Nanobody variants against a cyanobacterial DUF4160 protein

The target was a DUF4160 domain-containing protein from Cyanobacteriota, possibly one domain of a longer chain.

Target sequence: MVKVAAFSVAGLTLSFRSRDHPPPHFHVHKLGWWEIRVFIDATVAENKLSYAYKFPKSLPRNFRGLTSDEERLLLIRVLEYREILLAEWMQKVCPSEDVQ

Starting binder, a 116-residue nanobody: QVQLVESGGGLVQPGGRLRLSCAASGFTSSPPLMQWYRQSPGTERELVAAIYPKINKTDYGDSVKGRFTISRDNAKTTVYLEMNSLKPEDTATYYCSAIKSLRRYWGRGTQVTVSS

Backbone model:
Amino acid sequence: MVKVAAFSVAGLTLSFRSRDHPPPHFHVHKLGWWEIRVFIDATVAENKLSYAYKFPKSLPRNFRGLTSDEERLLLIRVLEYREILLAEWMQKVCPSEDVQ
Amino acid sequence: QVQLVESGGGLVQPGGRLRLSCAASGFTSSPPLMQWYRQSPGTERELVAAIYPKINKTDYGDSVKGRFTISRDNAKTTVYLEMNSLKPEDTATYYCSAIKSLRRYWGRGTQVTVSS
Repeated sequence: MVKVAAFSVAGLTLSFRSRDHPPPHFHVHKLGWWEIRVFIDATVAENKLSYAYKFPKSLPRNFRGLTSDEERLLLIRVLEYREILLAEWMQKVCPSEDVQ
Repeated sequence: QVQLVESGGGLVQPGGRLRLSCAASGFTSSPPLMQWYRQSPGTERELVAAIYPKINKTDYGDSVKGRFTISRDNAKTTVYLEMNSLKPEDTATYYCSAIKSLRRYWGRGTQVTVSS
């Protein structure tokens, strides 16, 4: 697990996982509540947060997903920092295939 | 065309200093994520340092924290690696790397040898 450098959100842990697979994504963890994968390019293309829950073996009894405020904030940040997020994914997750 | 050209490598005694430079050209709109990697024979390339575009943030490999500093000029076309308190285990080929738009670019590398 490697922290996301592009931005932070209070109360959330943002990370890249080594050896994850395309499409480029990062993980957002609200400790004790939920974890999602956020898909960077799809979010930009749809102008709407593109994500999927990563369900643990057991869910919290009071499970609640992302709030509208959390979704909006994450969307705004992904749009703002797209290039840095993609660069981090290349650096931290996928050892790149050389371009030239 | 994108080009990355490293310079400043050489032979230095333990405890010495070197400054590596990477001249980056061919990036048109915004600066890329710039990095230094190193590789010794028989090993994988390892990240030494990274400097992020737009944000005021840098990353370092654990073995060089506190000894190496990555920086860039105001035009963001040259990236530097200041290497202090050099050790024999720092001996490697040092590569400048850039990432932009899901593409990675490499320089040819410059040799750093730390030996008595």

The site was a mostly helical stretch from target Tyr81 to Gln100, together with loop residues Ala5, Ala6 and Pro24. Numbering runs sequentially along each chain, without an antibody scheme, and all edits were to the binder. Nothing was measured experimentally; structures and binding effects alike were computational predictions. Each variant was built on, and compared with, the best design so far, called the reference.

1. N56G changed a CDR2 asparagine that had no steady target contact. In the computational screen, it was predicted to weaken binding greatly and was dropped. Gly56 made no steady contact either, but binder Ser101 lost its backbone hydrogen bond to target Glu83, and binder Leu102 left target Pro24. Local contacts did not explain these CDR3 changes.

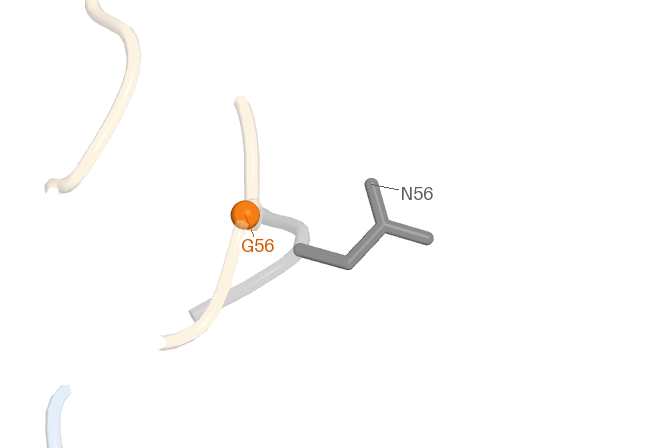
N56G, with no target residue near enough to draw; close-ups show old side chains in gray, new ones in orange and target residues in blue. The close-ups each come from a single predicted structure, whose polar contacts are dashed; the description keeps to bonds found in a majority of the models.

2. P53L replaced a CDR2 proline resting against target Ile84. The predicted consequence was strengthened binding, and this became the reference. Leu53 had no steady contact, but binder Pro32 settled against target Glu83, Ile84 and Ala87. Binder Tyr52 lost hydrogen bonds to target Gln91 and Lys92, and binder Lys54 left target Tyr81. Removing proline's backbone constraint may have let CDR1 sit closer to the helix.

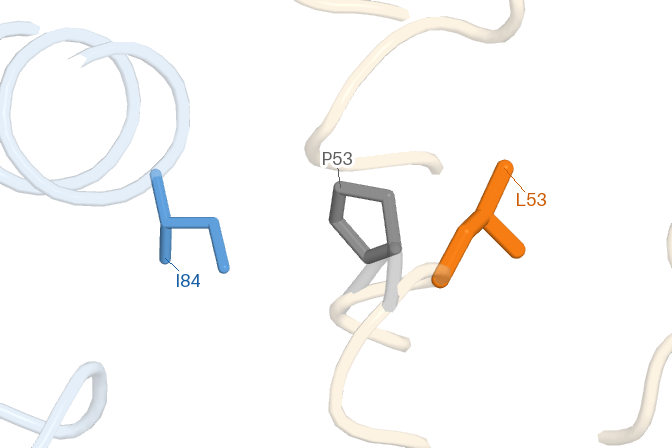
P53L beside target Ile84.

3. Q35R, K54E and S101E came together. In CDR1, Gln35 had hydrogen-bonded to target Gln91; in CDR2, Lys54 had grazed target Ile84; in CDR3, Ser101 by now lacked a steady partner. Against the target, the variant was predicted to perform better than the reference, and all three edits were kept. Arg35 and Glu54 preserved the old contacts, while Glu101 formed a salt bridge with target Arg82 despite the like charge of nearby Glu83. Binder Ile55 gained target Ala5, and binder Arg104 shifted from target Gln91 to Met90. The new charge pair plausibly helped, though no edit was isolated.

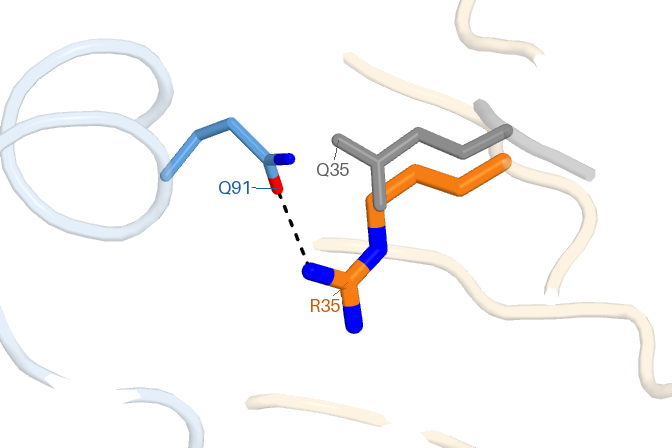
Q35R beside target Gln91.

4. E54L, I55L and I99P were combined. Binder Glu54 had brushed target Ile84, Ile55 had contacted target Ala5 and Ile84, and Ile99 in CDR3 had covered target Ala87, Met90 and Gln91. After these edits, the binder was expected to hold on far more loosely than the reference, which stayed. No reliable binding arrangement emerged. Proline may have distorted CDR3, but the leucines could also have contributed.

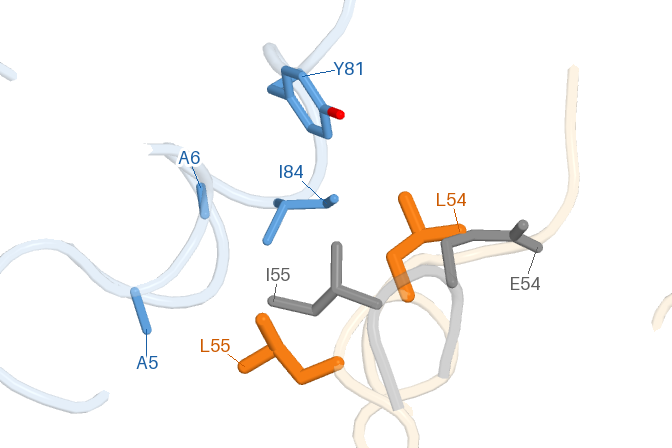
I55L and E54L with target Ala5, Ala6, Tyr81 and Ile84.

5. I99W, L102W and R104H all lay in CDR3. Binder Ile99 had covered target Ala87, Met90 and Gln91, and Leu102 had nestled among target Pro24, Leu86 and Met90. Binder Arg104 had hydrogen-bonded to the target Met90 backbone and formed a salt bridge with target Glu97. Note on these edits: predicted affinity fell sharply, and none was kept. The binder could not be placed with confidence. Two tryptophans may have crowded the surface, and histidine, shorter and mostly neutral, would struggle to replace arginine.

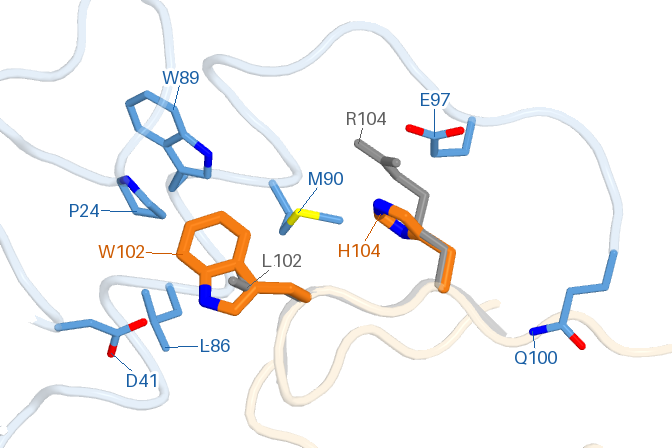
L102W and R104H overlaid on the reference pose, with target residues including Pro24, Leu86, Met90 and Glu97.

6. K57H and K100G removed two lysines: Lys57 in CDR2 had lightly touched target Ala5, and Lys100 in CDR3 had formed a salt bridge with target Glu83. With both in place, the binder was computed to underperform the reference by far, so they were dropped. His57 leaned on target Ala5, while Gly100 had no steady contact. The lost charge pair and a looser CDR3 were plausible causes, although the edits were not separated.

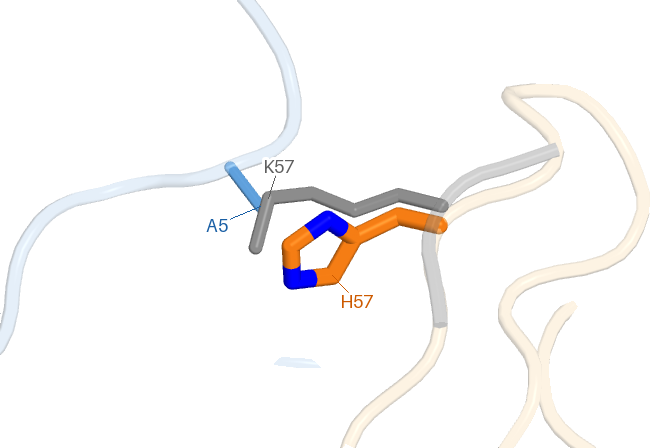
K57H beside target Ala5.

7. P32F changed the CDR1 proline lying against target Glu83, Ile84 and Ala87. The screen predicted much weaker binding, and the reference stood. Phe32 retained the first two contacts, but both it and binder Leu33 lost target Ala87. The salt bridges from binder Lys100 and Glu101 also disappeared. The larger ring probably propped the binder away from the helix.

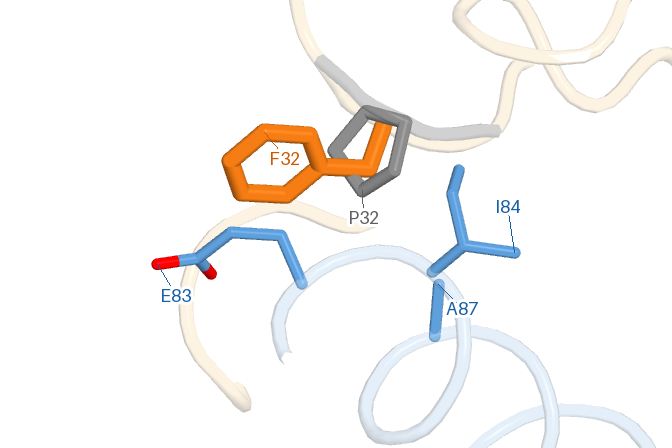
P32F with target Glu83, Ile84 and Ala87.

8. R104Y replaced the arginine that engaged the target's Met90 backbone and Glu97 carboxylate. The modelled consequence was greatly weakened binding, and the edit was discarded. Tyr104 kept the backbone hydrogen bond and lay against both residues, but could not form the salt bridge. This suggested that positive charge mattered here.

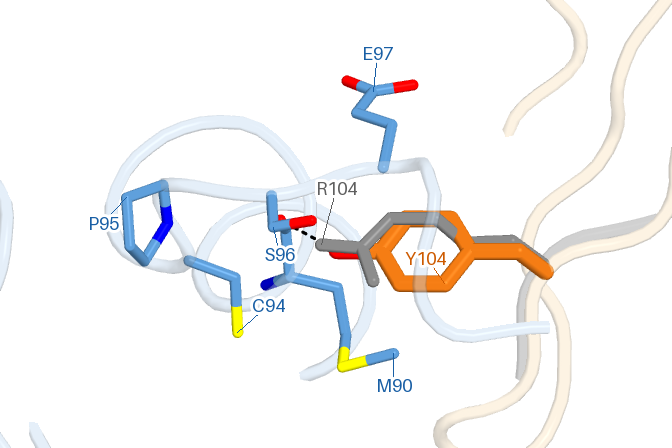
R104Y with target Met90, Cys94, Pro95, Ser96 and Glu97.

9. L102P and Y105F altered CDR3, where Leu102 had contacted target Pro24, Leu86 and Met90, and Tyr105 had no steady partner. The variant's predicted performance was far worse than that of the reference, which was retained. No dependable complex was obtained. Proline likely removed hydrophobic packing and bent the loop, though an effect of Y105F could not be excluded.

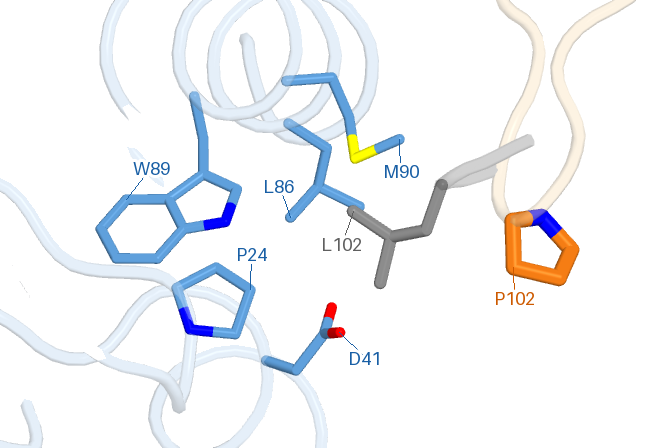
L102P overlaid on the reference pose, with target Pro24, Asp41, Leu86, Trp89 and Met90.

10. N56G and I99V were paired. Binder Asn56 had no steady contact, while Ile99 touched target Ala87, Met90 and Gln91. After these edits, the binder was predicted to hold on more tightly than the reference, and replaced it. Gly56 still lacked a partner, and binder Val99 kept target Ala87 and Met90. Target Asp98 gained a salt bridge with binder Arg35, plus a hydrogen bond and packing from framework Tyr37. The smaller valine may have allowed a closer approach. However, I99V was never tried alone, and N56G had been tried alone only in the starting design, so credit remained uncertain.

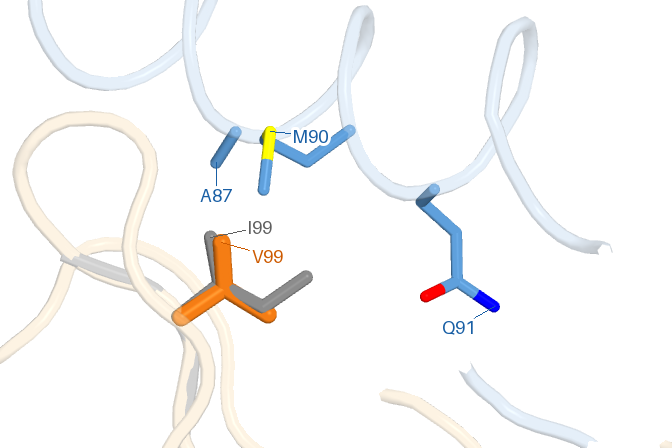
I99V with target Ala87, Met90 and Gln91.

11. S29T, L33I and K57R came next. In CDR1, Ser29 had skimmed target Glu83 and Leu33 had rested on target Ala87 and Gln91; binder Lys57 had hydrogen-bonded to the target Ala5 backbone. Note on this set: computed affinity dropped steeply, and the reference stayed. The binding orientation was uncertain, leaving no contacts to explain why such conservative edits cost so much.

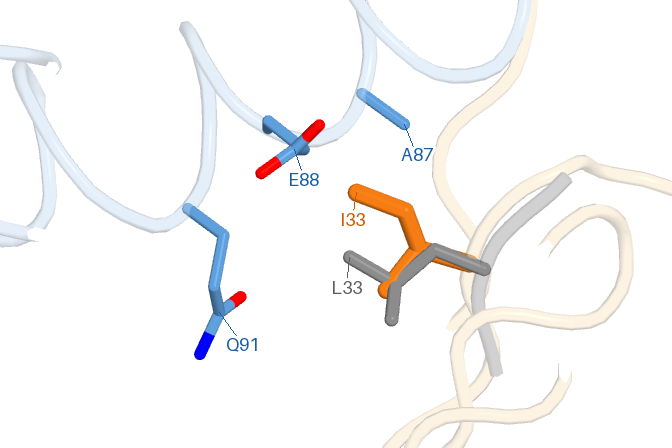
L33I overlaid on the reference pose, with target Ala87, Glu88 and Gln91.

12. L33Q, V99T and L102P changed three nonpolar residues that together covered target Pro24, Leu86, Ala87, Met90 and Gln91. With these in place, the binder was predicted to fall far short of the reference and was set aside. It had no convincing placement. Glutamine and threonine may have brought polar groups into a patch with few hydrogen-bond partners, compounding any strain from proline.

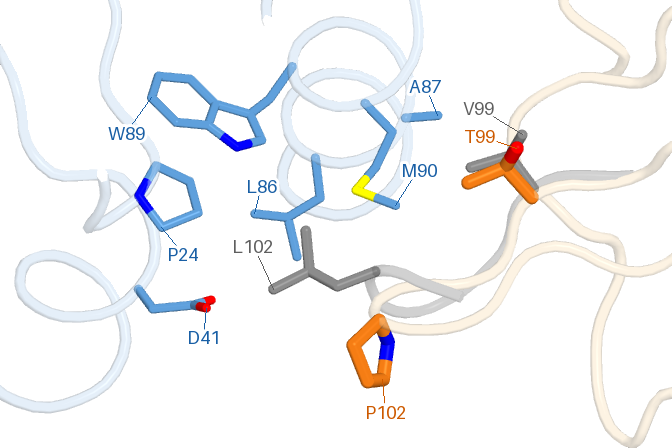
L102P and V99T overlaid on the reference pose, with target residues including Pro24, Leu86, Ala87 and Met90.

13. S29N, V99L and L102T were made together. Binder Ser29 had grazed target Glu83, binder Val99 had contacted target Ala87 and Met90, and Leu102 had met target Pro24, Leu86 and Met90. In the screen, the set was predicted to weaken binding severely and was rejected. No trustworthy arrangement was found. Threonine was perhaps too short and polar to substitute for leucine, but its share was unresolved.

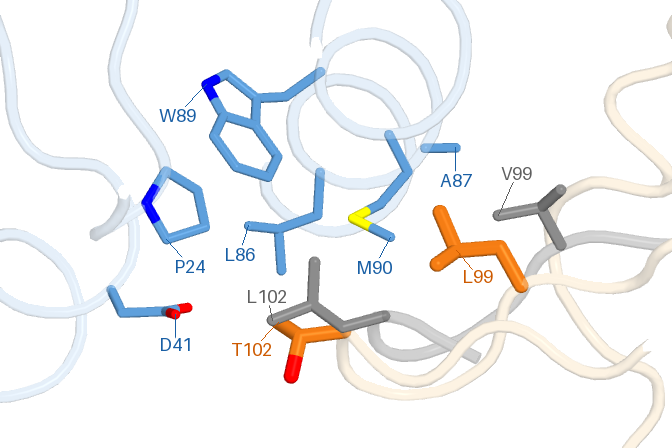
L102T and V99L with target residues including Pro24, Leu86, Ala87 and Met90.

14. R103Y replaced a CDR3 arginine that only brushed target Met90. The computed consequence was much weaker binding, so arginine stayed. The complex could not be modelled reliably. So slight a contact did not explain the loss; loop shape or longer-range attraction to the acidic site may have mattered.

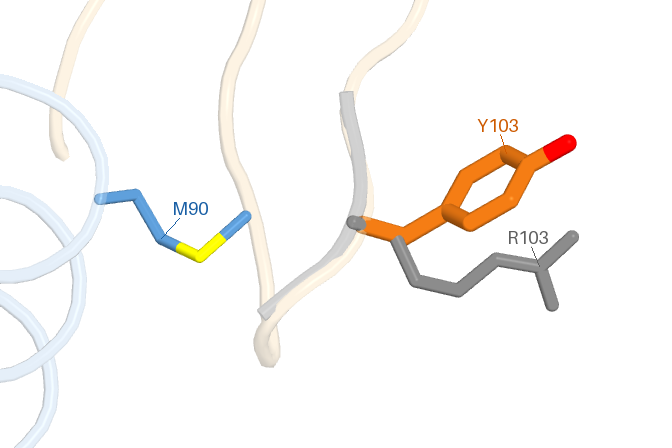
R103Y overlaid on the reference pose, beside target Met90.

15. L33P, L102P and R104Y were combined. Binder Leu33 had touched target Ala87 and Gln91, and Leu102 target Pro24, Leu86 and Met90. Binder Arg104 had bonded to the target's Met90 and Cys94 backbones and paired with its Glu97 and Asp98. Against the target, the variant was expected to perform far worse than the reference and was dropped. No clear binding mode remained, possibly because packing and charge pairing were removed together.

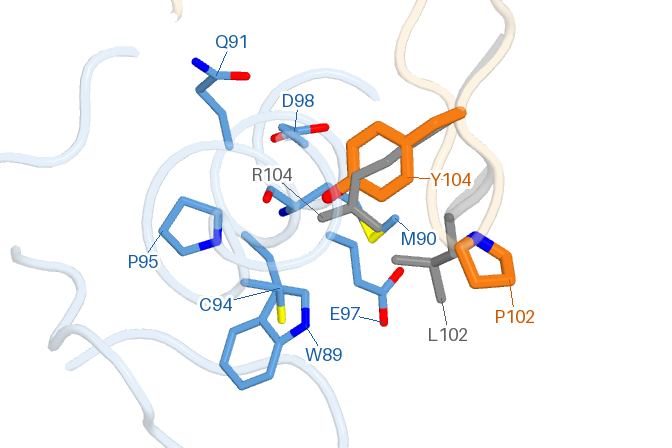
R104Y and L102P overlaid on the reference pose, with target residues including Met90, Cys94, Glu97 and Asp98.

16. R35Q and V99L changed the arginine that engaged target Gln91 and Asp98 and the valine on target Ala87 and Met90. After these edits, the binder was predicted to hold on much more loosely than the reference, which stood. Gln35 kept only the hydrogen bond to target Gln91, and Leu99 traded target Ala87 for Gln91. Framework Tyr37 and Arg45 lost target Asp98, and new contacts from binder Tyr52 and Arg104 apparently did not compensate. Lost charge, added bulk or both may have been responsible.

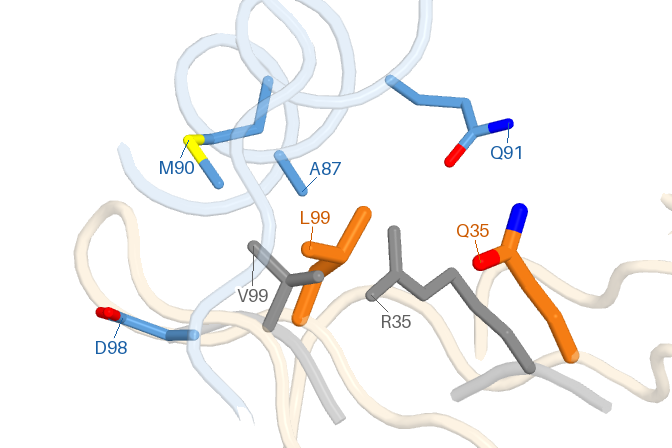
V99L and R35Q with target Ala87, Met90, Gln91 and Asp98.

Variant 10 was the best overall, carrying Q35R, P53L, K54E, N56G, I99V and S101E. It was predicted to bind far better than the start, with a confidently modelled interface.

Final sequence: QVQLVESGGGLVQPGGRLRLSCAASGFTSSPPLMRWYRQSPGTERELVAAIYLEIGKTDYGDSVKGRFTISRDNAKTTVYLEMNSLKPEDTATYYCSAVKELRRYWGRGTQVTVSS

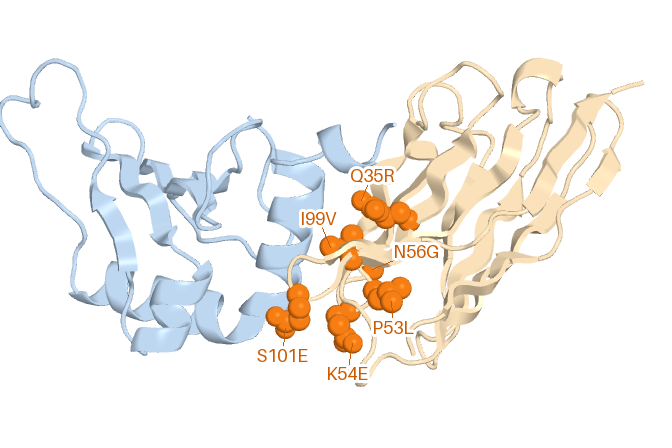
The final complex, with the target pale blue, the binder pale orange and side chains that differ from the start as orange spheres.

The predictions favored a compact nonpolar center: binder Pro32, Leu33 and Val99 around target Ala87, Leu102 against target Pro24, Leu86 and Met90, and Ile55 against target Ala5 and Ile84. Around it they favored complementary charges, with binder Lys100 facing target Glu83, Glu101 facing target Arg82, Arg104 reaching target Glu97 and Asp98, and Arg35 joining framework Tyr37 at target Asp98. Single edits argued against a bulky ring at binder position 32 and against tyrosine in place of Arg103 or Arg104. Combined edits cautioned, less directly, against new prolines, tryptophans or polar side chains in the nonpolar center, and against removing the positive charges that met the target's acidic residues.